# Nanobody Mutations Against a Bacterial cAMP-Binding Domain

The target is a bacterial cAMP-binding domain, of the kind found in CRP or in a regulatory subunit of cAMP-dependent protein kinases; the sequence may be one domain of a longer protein.

Target sequence: MQVLRDHFEKIISLTDTEFSYISSFFRHRKVMKKQFILQEGDPVSHEYFVVKGCLKAYVLDSEDKTHILSFALADWWTSDYQALYTHTPSSIFLEAVVPTEIYYIAQEDKERLCAEMHKVEHFWRKKNAMGYVGLQRRILSMLTHNAKDRYEQLLQQYPALFQVVPKQDLAAFLGVSRETLSRLYSKKM

Starting nanobody, numbered sequentially along the chain: DVQLVESGGGSVQAGGSLRLSCAASGRTLSSFTVAWFRQAPGKEREFVVAIDGRLGAPSYADSVKGRFTISVDNAKDTVYLQMNSLKPEDTAVYYCAALDRGFFYWGSYDYWGLGTQVTVSS

Structure prediction before any mutation:
């Protein structure tokens, strides 16, 4: 639980009593490589925090091609946010890339905590805002940069992904073929 | 906010070695991806190396692979860059920079040191 407390305390200050109350709503799970947390069509009622490992959020198109929406490394949150907030079945898969340890909270309990504790509301408001910024930057990068530039940005900003994530998944995330990614790895930048 | 202070720059002959340090204060390095960039006069700033401060996973520019090694000492909140087999083309101001890893950004580094000069003479 110290990892979860440290994560909250990057933004808000918590007493031991406050953290004990917050943490009482979290459950813990270990998932194996390739194990699903969510599959398309599942009910979605939780948000997930990665303690160790890596998750991928992706969709399959009509030709079964994988399109990666996001990864989640240690200290990152993930879920199907569309499904959570619109109360619809999951439109994505959430799968462990490597053996992964998570804490997770029901959306109802998260909403209760936000209503009861202003500092928890502040924490999630800031996290949601920065999540939106990240998505906007991803869209802008895909619209305004070529594959080489996007590869370099990822290499420079998220070195751990290159060590944990298979090349096929990195290629899907960057929106390029595996062959194109292999050329980028072997070329001078 | 985090403040970054570089040290260890200087002059060395080609083939020599230098060790740069980047000390962080205000926040712990485990909250950041930490990188070294360099800029020679009249040239664009270029990426040298990054390391995930929490996970210790590094990534290197091709021009420095095998010659440079990055490490993190989280107890001291300090990043080290060991530079071996230095070449005249490594001459530059070296900057330490940090990106907050607690948010998934697809953007730029927000925190920068003032830089330290490295000069490699032939």
């Amino acid at each position: 639980m110290q990892v979860l407390r440290d994560h909250f305390e990057k933004i808000i200050s918590l007493t031991d009593t406050e953290f004990s109350y917050i943490s009482s709503f979290f459950r813990h799970r270990k998932v194996m490589k390739k194990q699903f947390i969510l599959q398309e069509g599942d009910p979605v009622s939780h948000e997930y925090f990665v303690v160790k490992g890596c998750l991928k959020a992706y969709v399959l198109d009509s030709e079964d091609k994988t399109h990666i929406l996001s990864f989640a490394l240690a200290d990152w949150w993930t879920s199907d946010y569309q499904a959570l907030y619109t109360h619809t079945p999951s439109s994505i898969f959430l799968e462990a890339v490597v053996p992964t340890e998570i804490y997770y909270i029901a959306q109802e309990d998260k909403e209760r905590l936000c209503a009861e504790m202003h500092k928890v509301e502040h924490f999630w408001r800031k996290k949601n805002a920065m999540g939106y910024v990240g998505l906007q930057r991803r869209i802008l990068s895909m619209l305004t940069h070529n594959a080489k530039d996007r590869y370099e940005q990822l290499l420079q900003q998220y070195p751990a992904l290159f060590q944990v994530v298979p090349k096929q998944d990195l290629a899907a995330f960057l929106g390029v073929s595996r062959e194109t990614l292999s050329r980028l790895y072997s070329k001078k930048m | 906010d985090v403040q970054l202070v570089e040290s260890g720059g200087g002059s060395v002959q080609a083939g020599g070695s230098l060790r740069l340090s980047c000390a962080a204060s205000g926040r712990t390095l485990s909250s950041f991806t930490v990188a070294w960039f360099r800029q020679a006069p009249g040239k664009e700033r270029e990426f040298v190396v990054a390391i995930d401060g929490r996970l210790g996973a590094p990534s290197y520019a091709d021009s420095v692979k095998g010659r440079f090694t990055i490490s993190v000492d989280n107890a001291k909140d300090t990043v080290y860059l060991q530079m071996n087999s230095l070449k005249p083309e490594d001459t530059a101001v070296y900057y330490c920079a940090a990106l907050d890893r607690g948010f998934f950004y697809w953007g730029s580094y927000d925190y920068w040191g003032l830089g330290t000069q490295v000069t490699v003479s032939s």

Every structure and every binding outcome below is calculated, not measured.

## 1. I51L, L55I and F104L

Following I51L, L55I and F104L, the binder–target complex is predicted to show greatly impaired binding. The baseline remains the starting design.

Ile51 and Leu55 sit in CDR2, and neither does much in the baseline: Ile51 grazes the target's Pro159, and Leu55 grazes Ala74 and Ala160. Phe104, in CDR3, is more engaged, packing on the target's Trp76, Tyr158 and Phe173. In the mutant, none of the three new side chains is placed with confidence, so there are no reliable new contacts to compare. Leucine at 104 gives up an aromatic ring that faces aromatic target residues, which may contribute, but the three mutations cannot be separated.

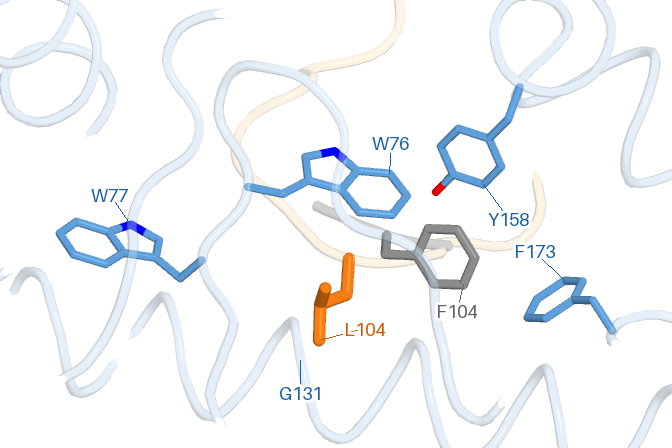
Close-up of F104L, with the old side chain in gray, the new one in orange and the target's Trp76, Trp77, Gly131, Tyr158 and Phe173 in blue. Here and below, any dashes link polar atoms that lie close in one sampled model; the text counts only contacts that most of the models share.

## 2. I51T, S59G and F104L

The combination I51T, S59G and F104L is predicted to be strongly unfavorable for binding. The baseline is unchanged.

Thr51 touches the target's Pro159 as lightly as Ile51 did. Ser59, in CDR2, loses more: its side chain hydrogen-bonds to the backbone of the target's Leu155 and packs on Leu155 and Pro159, whereas Gly59 only brushes these two residues. Leu104 shifts to the target's Met130 and Val133, with a backbone hydrogen bond to Tyr158, and leaves Trp76 and Phe173.

Elsewhere, the binder's Arg101 loses its hydrogen bond to the backbone of Ala74 and comes near Lys10, a residue of the same charge. Asp62 gains a hydrogen bond to the backbone of Met189, while Asp52 and Arg54 lose packing. Glycine has no side chain to replace serine's hydrogen bond, a likely part of the loss, though its share is unknown.

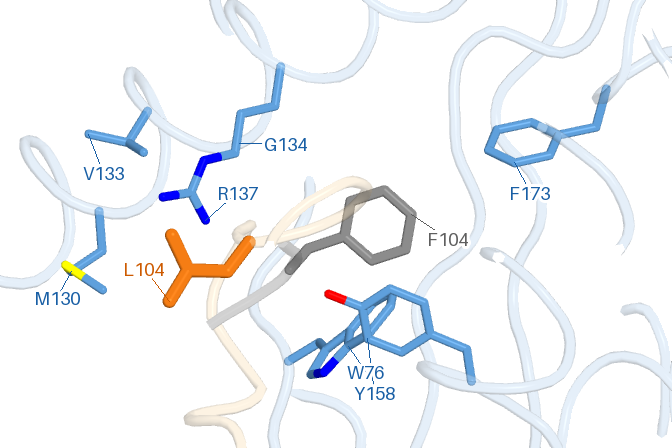
Close-up of F104L in this second combination, with the target's Trp76, Met130, Val133, Gly134, Arg137, Tyr158 and Phe173 drawn.

## 3. S31R

Given S31R, the variant is expected to fall short of the baseline in binding the target. The starting design is kept.

Residue 31 lies in CDR1, where the baseline's serine just reaches the target's Lys10. Arg31 reaches further, packing on Lys10 and hydrogen-bonding to its backbone. The binder's Arg27 also gains a hydrogen bond to that backbone. The mutant therefore adds contacts yet is predicted to bind less well. A plausible reason is charge: arginine and lysine are both positive, and bringing them together is likely to be costly.

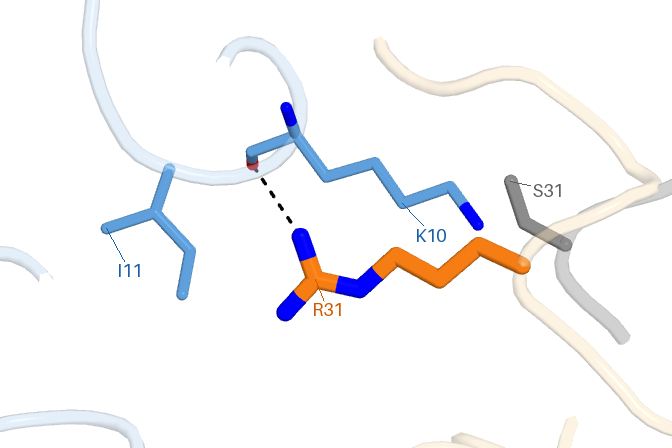
Close-up of S31R beside the target's Lys10 and Ile11.

## 4. R101G

Following R101G, the binder–target complex is predicted to show greatly impaired binding. The mutation is not carried forward.

Arg101 is a CDR3 residue with several roles in the baseline. Its side chain forms a salt bridge with the target's Asp75 and a hydrogen bond to the backbone of Ala74, while its own backbone hydrogen-bonds to Trp76. In the mutant, Gly101 has no confidently predicted placement. Glycine carries no charge and no side chain, so it cannot pair with Asp75; losing that pairing probably accounts for much of the drop.

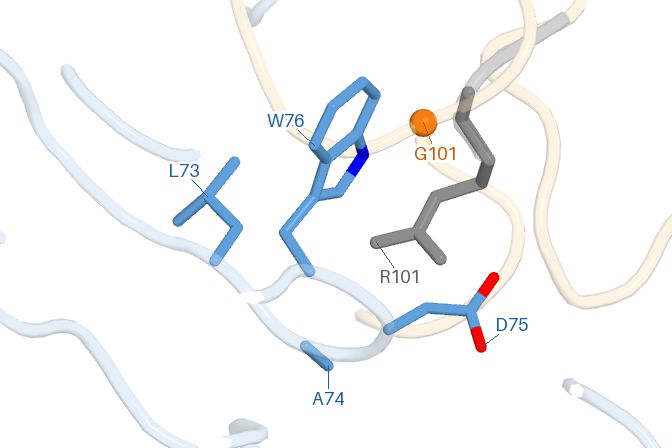
Close-up of R101G, with the target's Leu73, Ala74, Asp75 and Trp76 drawn.

## 5. F103G

F103G is predicted to be neutral for binding. With no gain to carry forward, the baseline stays as it was.

Phe103, also in CDR3, packs on the target's Lys127. Gly103 gives up that packing and only skims Trp76. Removing a whole aromatic side chain would often be expected to hurt, yet here the prediction hardly moves. The inference is that this packing on Lys127 contributes little in the starting design.

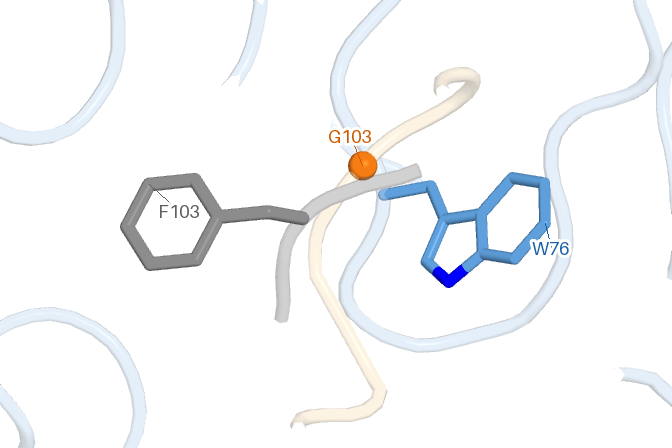
Close-up of F103G, with the old binder laid onto the new pose and the target's Trp76 drawn.

## 6. L99F, F103A and G107F

Given L99F, F103A and G107F, the variant is expected to fall short of the baseline in binding the target. The starting design still stands.

All three positions are in CDR3. Leu99 packs on the target's Gln157, while Phe99 packs on Tyr158 instead. Ala103 loses the packing on Lys127 and lightly touches Trp76. Gly107 makes a backbone hydrogen bond to Gln157; Phe107 loses it and packs on Arg137 and Gln153. Nearby, the binder's Tyr105 gains packing on Tyr158, and Trp106 loses its packing on Leu154.

Because F103G alone is predicted to be neutral, the other two mutations are the likelier source of the loss. Alanine is not glycine, however, so this remains an inference.

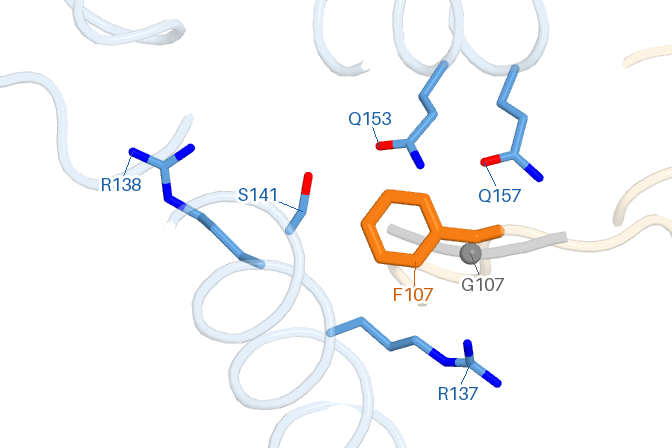
Close-up of G107F, with the target's Arg137, Arg138, Ser141, Gln153 and Gln157 drawn.

## 7. R101A

Following R101A, the binder–target complex is predicted to show greatly impaired binding. The baseline does not change.

Ala101 keeps only a faint contact with the target's Trp76. The salt bridge with Asp75 and the hydrogen bonds to Ala74 and Trp76 all disappear. The effects also spread: the binder's Pro58 loses its backbone hydrogen bond to Gln163, and Asp62 no longer packs on Lys188. Alanine, like glycine, cannot supply a positive charge opposite Asp75, so both mutants at this position fit the same explanation.

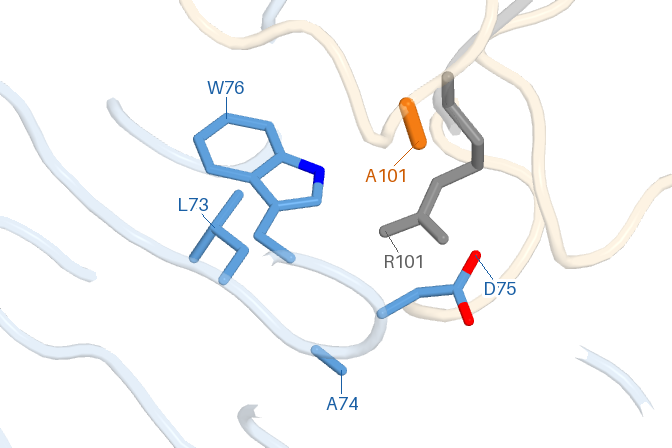
Close-up of R101A, with the target's Leu73, Ala74, Asp75 and Trp76 drawn.

## 8. T33Y

T33Y is predicted to be strongly unfavorable for binding. Threonine is retained in the baseline.

Thr33, in CDR1, packs on the target's Gln157 and Pro159, and its side chain hydrogen-bonds to the backbone of Gln157. The model does not settle on a reliable placement for Tyr33, so the fate of these contacts is uncertain. Tyrosine also has a hydroxyl group but is much larger than threonine, and its bulk may be hard to accommodate here.

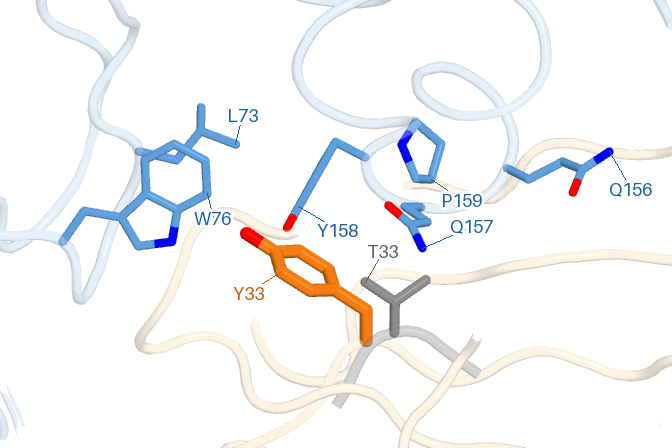
Close-up of T33Y, with the target's Leu73, Trp76, Gln156, Gln157, Tyr158 and Pro159 drawn.

## 9. L55F

Given L55F, the variant is expected to fall short of the baseline in binding the target. The starting design continues unchanged.

Leu55, in CDR2, makes only slight contact with the target's Ala74 and Ala160. Phe55 packs properly on Leu73 and Ala160, a local gain in hydrophobic contact. At the same time, the binder's Arg101 loses its salt bridge with Asp75, and Asp62 loses its packing on Lys188. The likely reading is that the larger ring gains less than the lost charge pairing costs.

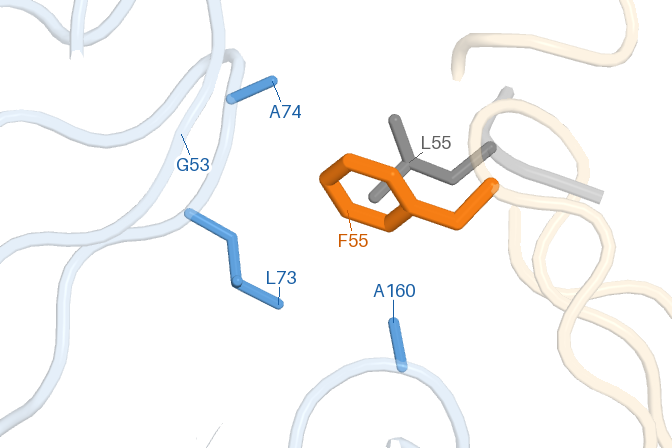
Close-up of L55F, with the target's Gly53, Leu73, Ala74 and Ala160 drawn.

## 10. W106A

Following W106A, the binder–target complex is predicted to show improved binding. The mutant becomes the new baseline.

Trp106, in CDR3, packs broadly on the target, against Arg137, Arg138, Ser141, Arg150, Gln153, Leu154, Phe173 and Leu174. Ala106 abandons that packing and instead makes backbone hydrogen bonds to Arg137 and Tyr158. The contact lists alone do not explain why giving up so much surface should help. One inference is that a side chain as large as tryptophan fits poorly here despite all it touches.

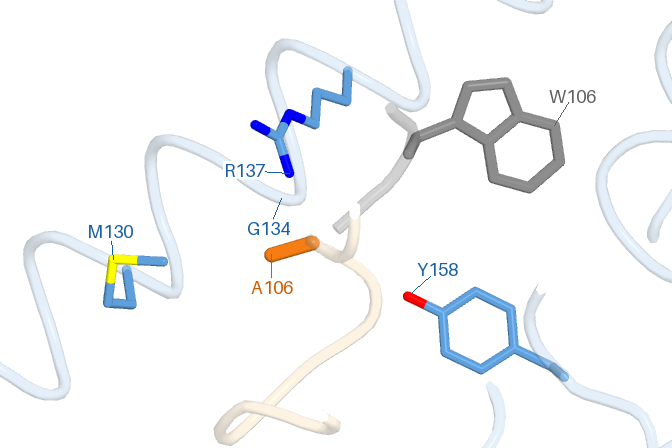
Close-up of W106A, with the old binder laid onto the new pose and the target's Met130, Gly134, Arg137 and Tyr158 drawn.

## 11. R101G, with Ala106 in place

R101G is predicted to be strongly unfavorable for binding in this background too. The baseline keeps Arg101.

The contacts at stake are those seen before: a salt bridge with the target's Asp75, a side-chain hydrogen bond to the backbone of Ala74 and a backbone hydrogen bond to Trp76. Gly101 again lacks a confident placement. The need for a positive side chain opposite Asp75 thus appears not to depend on whether residue 106 is tryptophan or alanine.

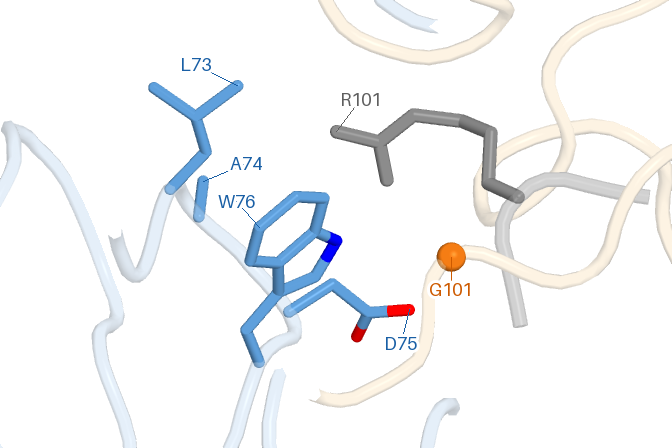
Close-up of R101G in the Ala106 background, with the target's Leu73, Ala74, Asp75 and Trp76 drawn.

## 12. P58A

Given P58A, the variant is expected to surpass the baseline in binding the target. It is carried forward alongside W106A.

Pro58, in CDR2, makes a backbone hydrogen bond to the target's Gln163. Ala58 loses it and makes only passing contact with Pro159 and Gln163. The visible gain lies elsewhere: the binder's Phe104 now packs on Trp76, Tyr158 and Leu161. The improvement may therefore come through better aromatic and hydrophobic packing at 104 rather than through residue 58 itself.

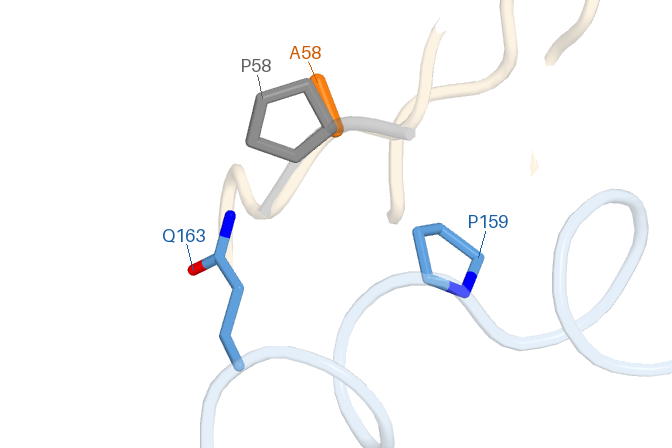
Close-up of P58A beside the target's Pro159 and Gln163.

## 13. S31H, G102S and Y109W

Following S31H, G102S and Y109W, the binder–target complex is predicted to show improved binding. All three mutations enter the new baseline.

His31, in CDR1, packs on the target's Lys10, which serine only grazed. In CDR3, Ser102 loses glycine's backbone hydrogen bond to Lys127 and lightly touches Lys10, Asp75, Trp76 and Lys127. Trp109 replaces tyrosine's side-chain hydrogen bond to the backbone of Gln156 with packing on Gln156 and Gln157.

The binder's Phe104 gains packing on Ser70, while Thr33 and Ser59 lose packing on Pro159 and Asp52 loses packing on Ala160. Histidine is mostly uncharged near neutral pH, so it may sit beside Lys10 more comfortably than arginine. Still, the gain belongs to the set, not to any one member.

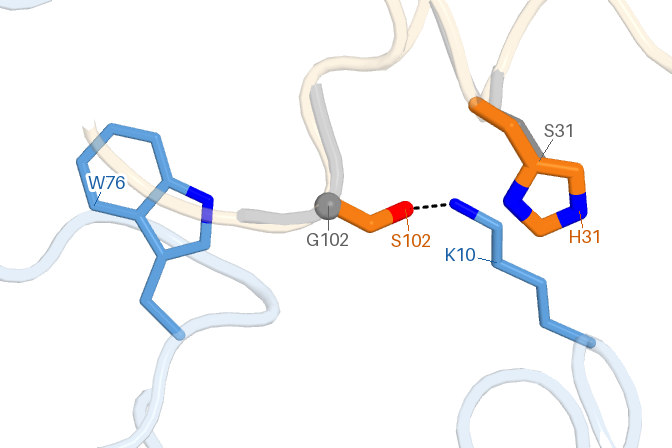
Close-up of S31H and G102S, with the target's Lys10 and Trp76 drawn.

## 14. G107K

G107K is predicted to be strongly unfavorable for binding. Glycine stays in the baseline.

In the current baseline, Gly107 makes a backbone hydrogen bond to the target's Arg137. Lys107 loses it and finds no lasting contact in exchange. The binder's Leu55 loses packing on Leu73, Phe103 on Lys127 and Phe104 on Ser70. Small gains appear at Thr33, which packs on Gln157, and at Ala106, whose backbone bonds to Gln153. A long, positive side chain near Arg137 is probably a poor match in both size and charge.

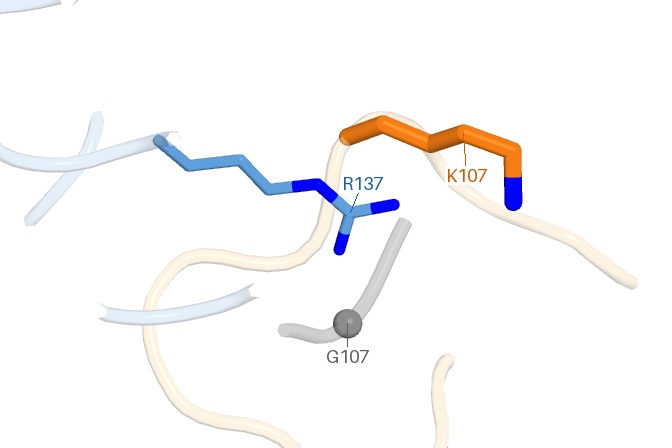
Close-up of G107K, with the old binder laid onto the new pose and the target's Arg137 drawn.

## 15. W109Y

Given W109Y, the variant is expected to equal the baseline in binding the target. Trp109 is kept.

This mutation reverses one member of the earlier trio. Tyr109 recovers its side-chain hydrogen bond to the backbone of the target's Gln156 and gives up the packing on Gln156 and Gln157. Thr33 regains packing on Pro159, and Phe104 loses packing on Ser70. Polar bonding and aromatic packing seem roughly interchangeable here, so Y109W alone is unlikely to explain the trio's predicted gain.

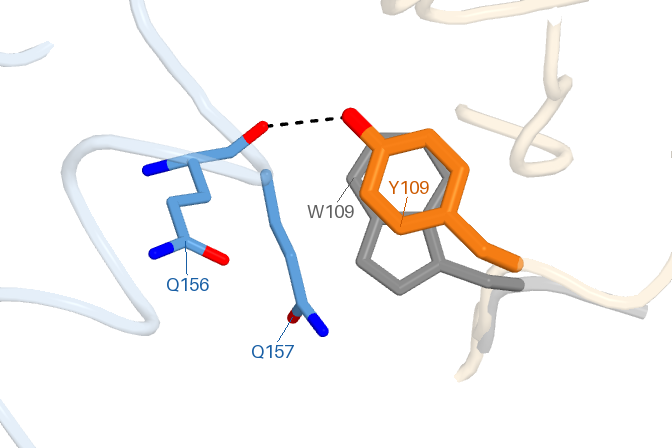
Close-up of W109Y beside the target's Gln156 and Gln157.

## 16. R54V, F104Y and G107P

Following R54V, F104Y and G107P, the binder–target complex is predicted to show greatly impaired binding. None of the three is carried forward.

Arg54, in CDR2, packs on the target's Asp75 and forms a salt bridge with it; Val54 merely touches Ala74. Phe104 packs on Ser70, Phe71, Trp76, Leu154, Tyr158, Leu161 and Phe173. Tyr104 keeps only Ser70, Phe71 and Trp76, adding a side-chain hydrogen bond to the backbone of Phe71. Pro107 packs on Arg137 but loses glycine's backbone hydrogen bond to it.

Nearby packing by Phe103, Tyr105 and Ala106 also shifts. Valine cannot replace arginine's charge, a probable contributor, but the individual costs remain unresolved.

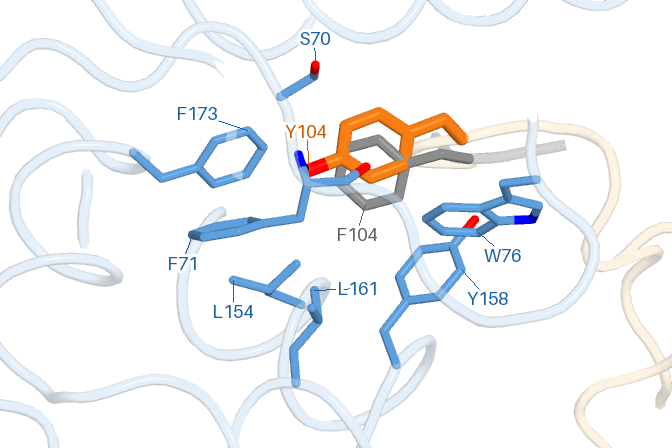
Close-up of F104Y, with the target's Ser70, Phe71, Trp76, Leu154, Tyr158, Leu161 and Phe173 drawn.

## 17. Y105R

Y105R is predicted to be unfavorable for binding. Tyrosine remains in the baseline.

Tyr105, in CDR3, packs on the target's Gly134, Arg137, Arg138, Ser141 and Phe173, and its side chain hydrogen-bonds to Ser141. Arg105 keeps the backbone hydrogen bond to Tyr158 but loses the rest, and its charge now lies close to that of Arg137. Leu55 and Phe104 also lose some packing, although Arg54 gains a hydrogen bond to the backbone of Val51. Repulsion between like charges, together with the lost aromatic packing, is the likely reason.

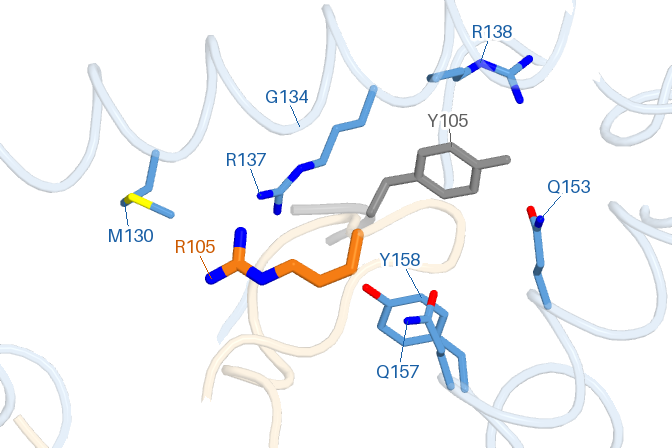
Close-up of Y105R, with the target's Met130, Gly134, Arg137, Arg138, Gln153, Gln157 and Tyr158 drawn.

## The best design

The best design is the baseline set by the S31H, G102S and Y109W mutant, which also carries W106A and P58A. It is predicted to bind far better than the starting nanobody.

Final nanobody sequence: DVQLVESGGGSVQAGGSLRLSCAASGRTLSHFTVAWFRQAPGKEREFVVAIDGRLGAASYADSVKGRFTISVDNAKDTVYLQMNSLKPEDTAVYYCAALDRSFFYAGSWDYWGLGTQVTVSS

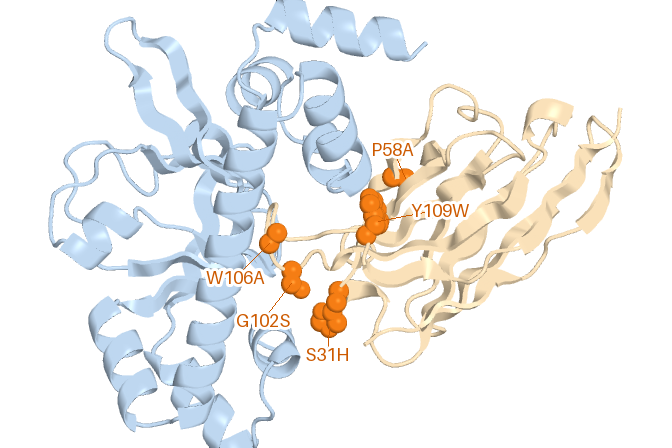
The whole final complex, with the target in pale blue, the binder in pale orange and the side chains that differ from the start shown as orange spheres.

## What this target wants from a binder

The predictions favor a positive side chain opposite the target's Asp75. Arg101 is the clearest case, since glycine and alanine are both predicted to be highly damaging there. Arg54 pairs with the same aspartate, but it was changed only alongside other residues, so its own weight is uncertain.

Phe104 appears to want an aromatic, hydrophobic side chain against Trp76, Tyr158 and Phe173. Leucine and tyrosine both appear in impaired mutants, though never alone. Tyr105 suits the surface around Arg137 and Ser141, where arginine is predicted to do worse.

Size matters as well. The predictions favor threonine over tyrosine at 33, leucine over phenylalanine at 55, alanine over tryptophan at 106 and alanine over proline at 58. Glycine is the safest choice at 107: lysine alone is predicted to be very harmful, and phenylalanine and proline occur only in impaired combinations. Ser59 is worth keeping for its bond to Leu155, although its loss was never tested alone.

Some positions are more forgiving. Tyrosine and tryptophan are predicted to be equivalent at 109, and Phe103 could become glycine in the starting design at little predicted cost. Near Lys10, histidine at 31 belongs to a favorable set, whereas arginine is predicted to hurt.

The main thing to avoid is added positive charge near Lys10 or Arg137. A second caution is to avoid judging a mutation by contact alone: S31R and L55F gain local contacts and are predicted to bind less well, while W106A loses many and is predicted to bind better.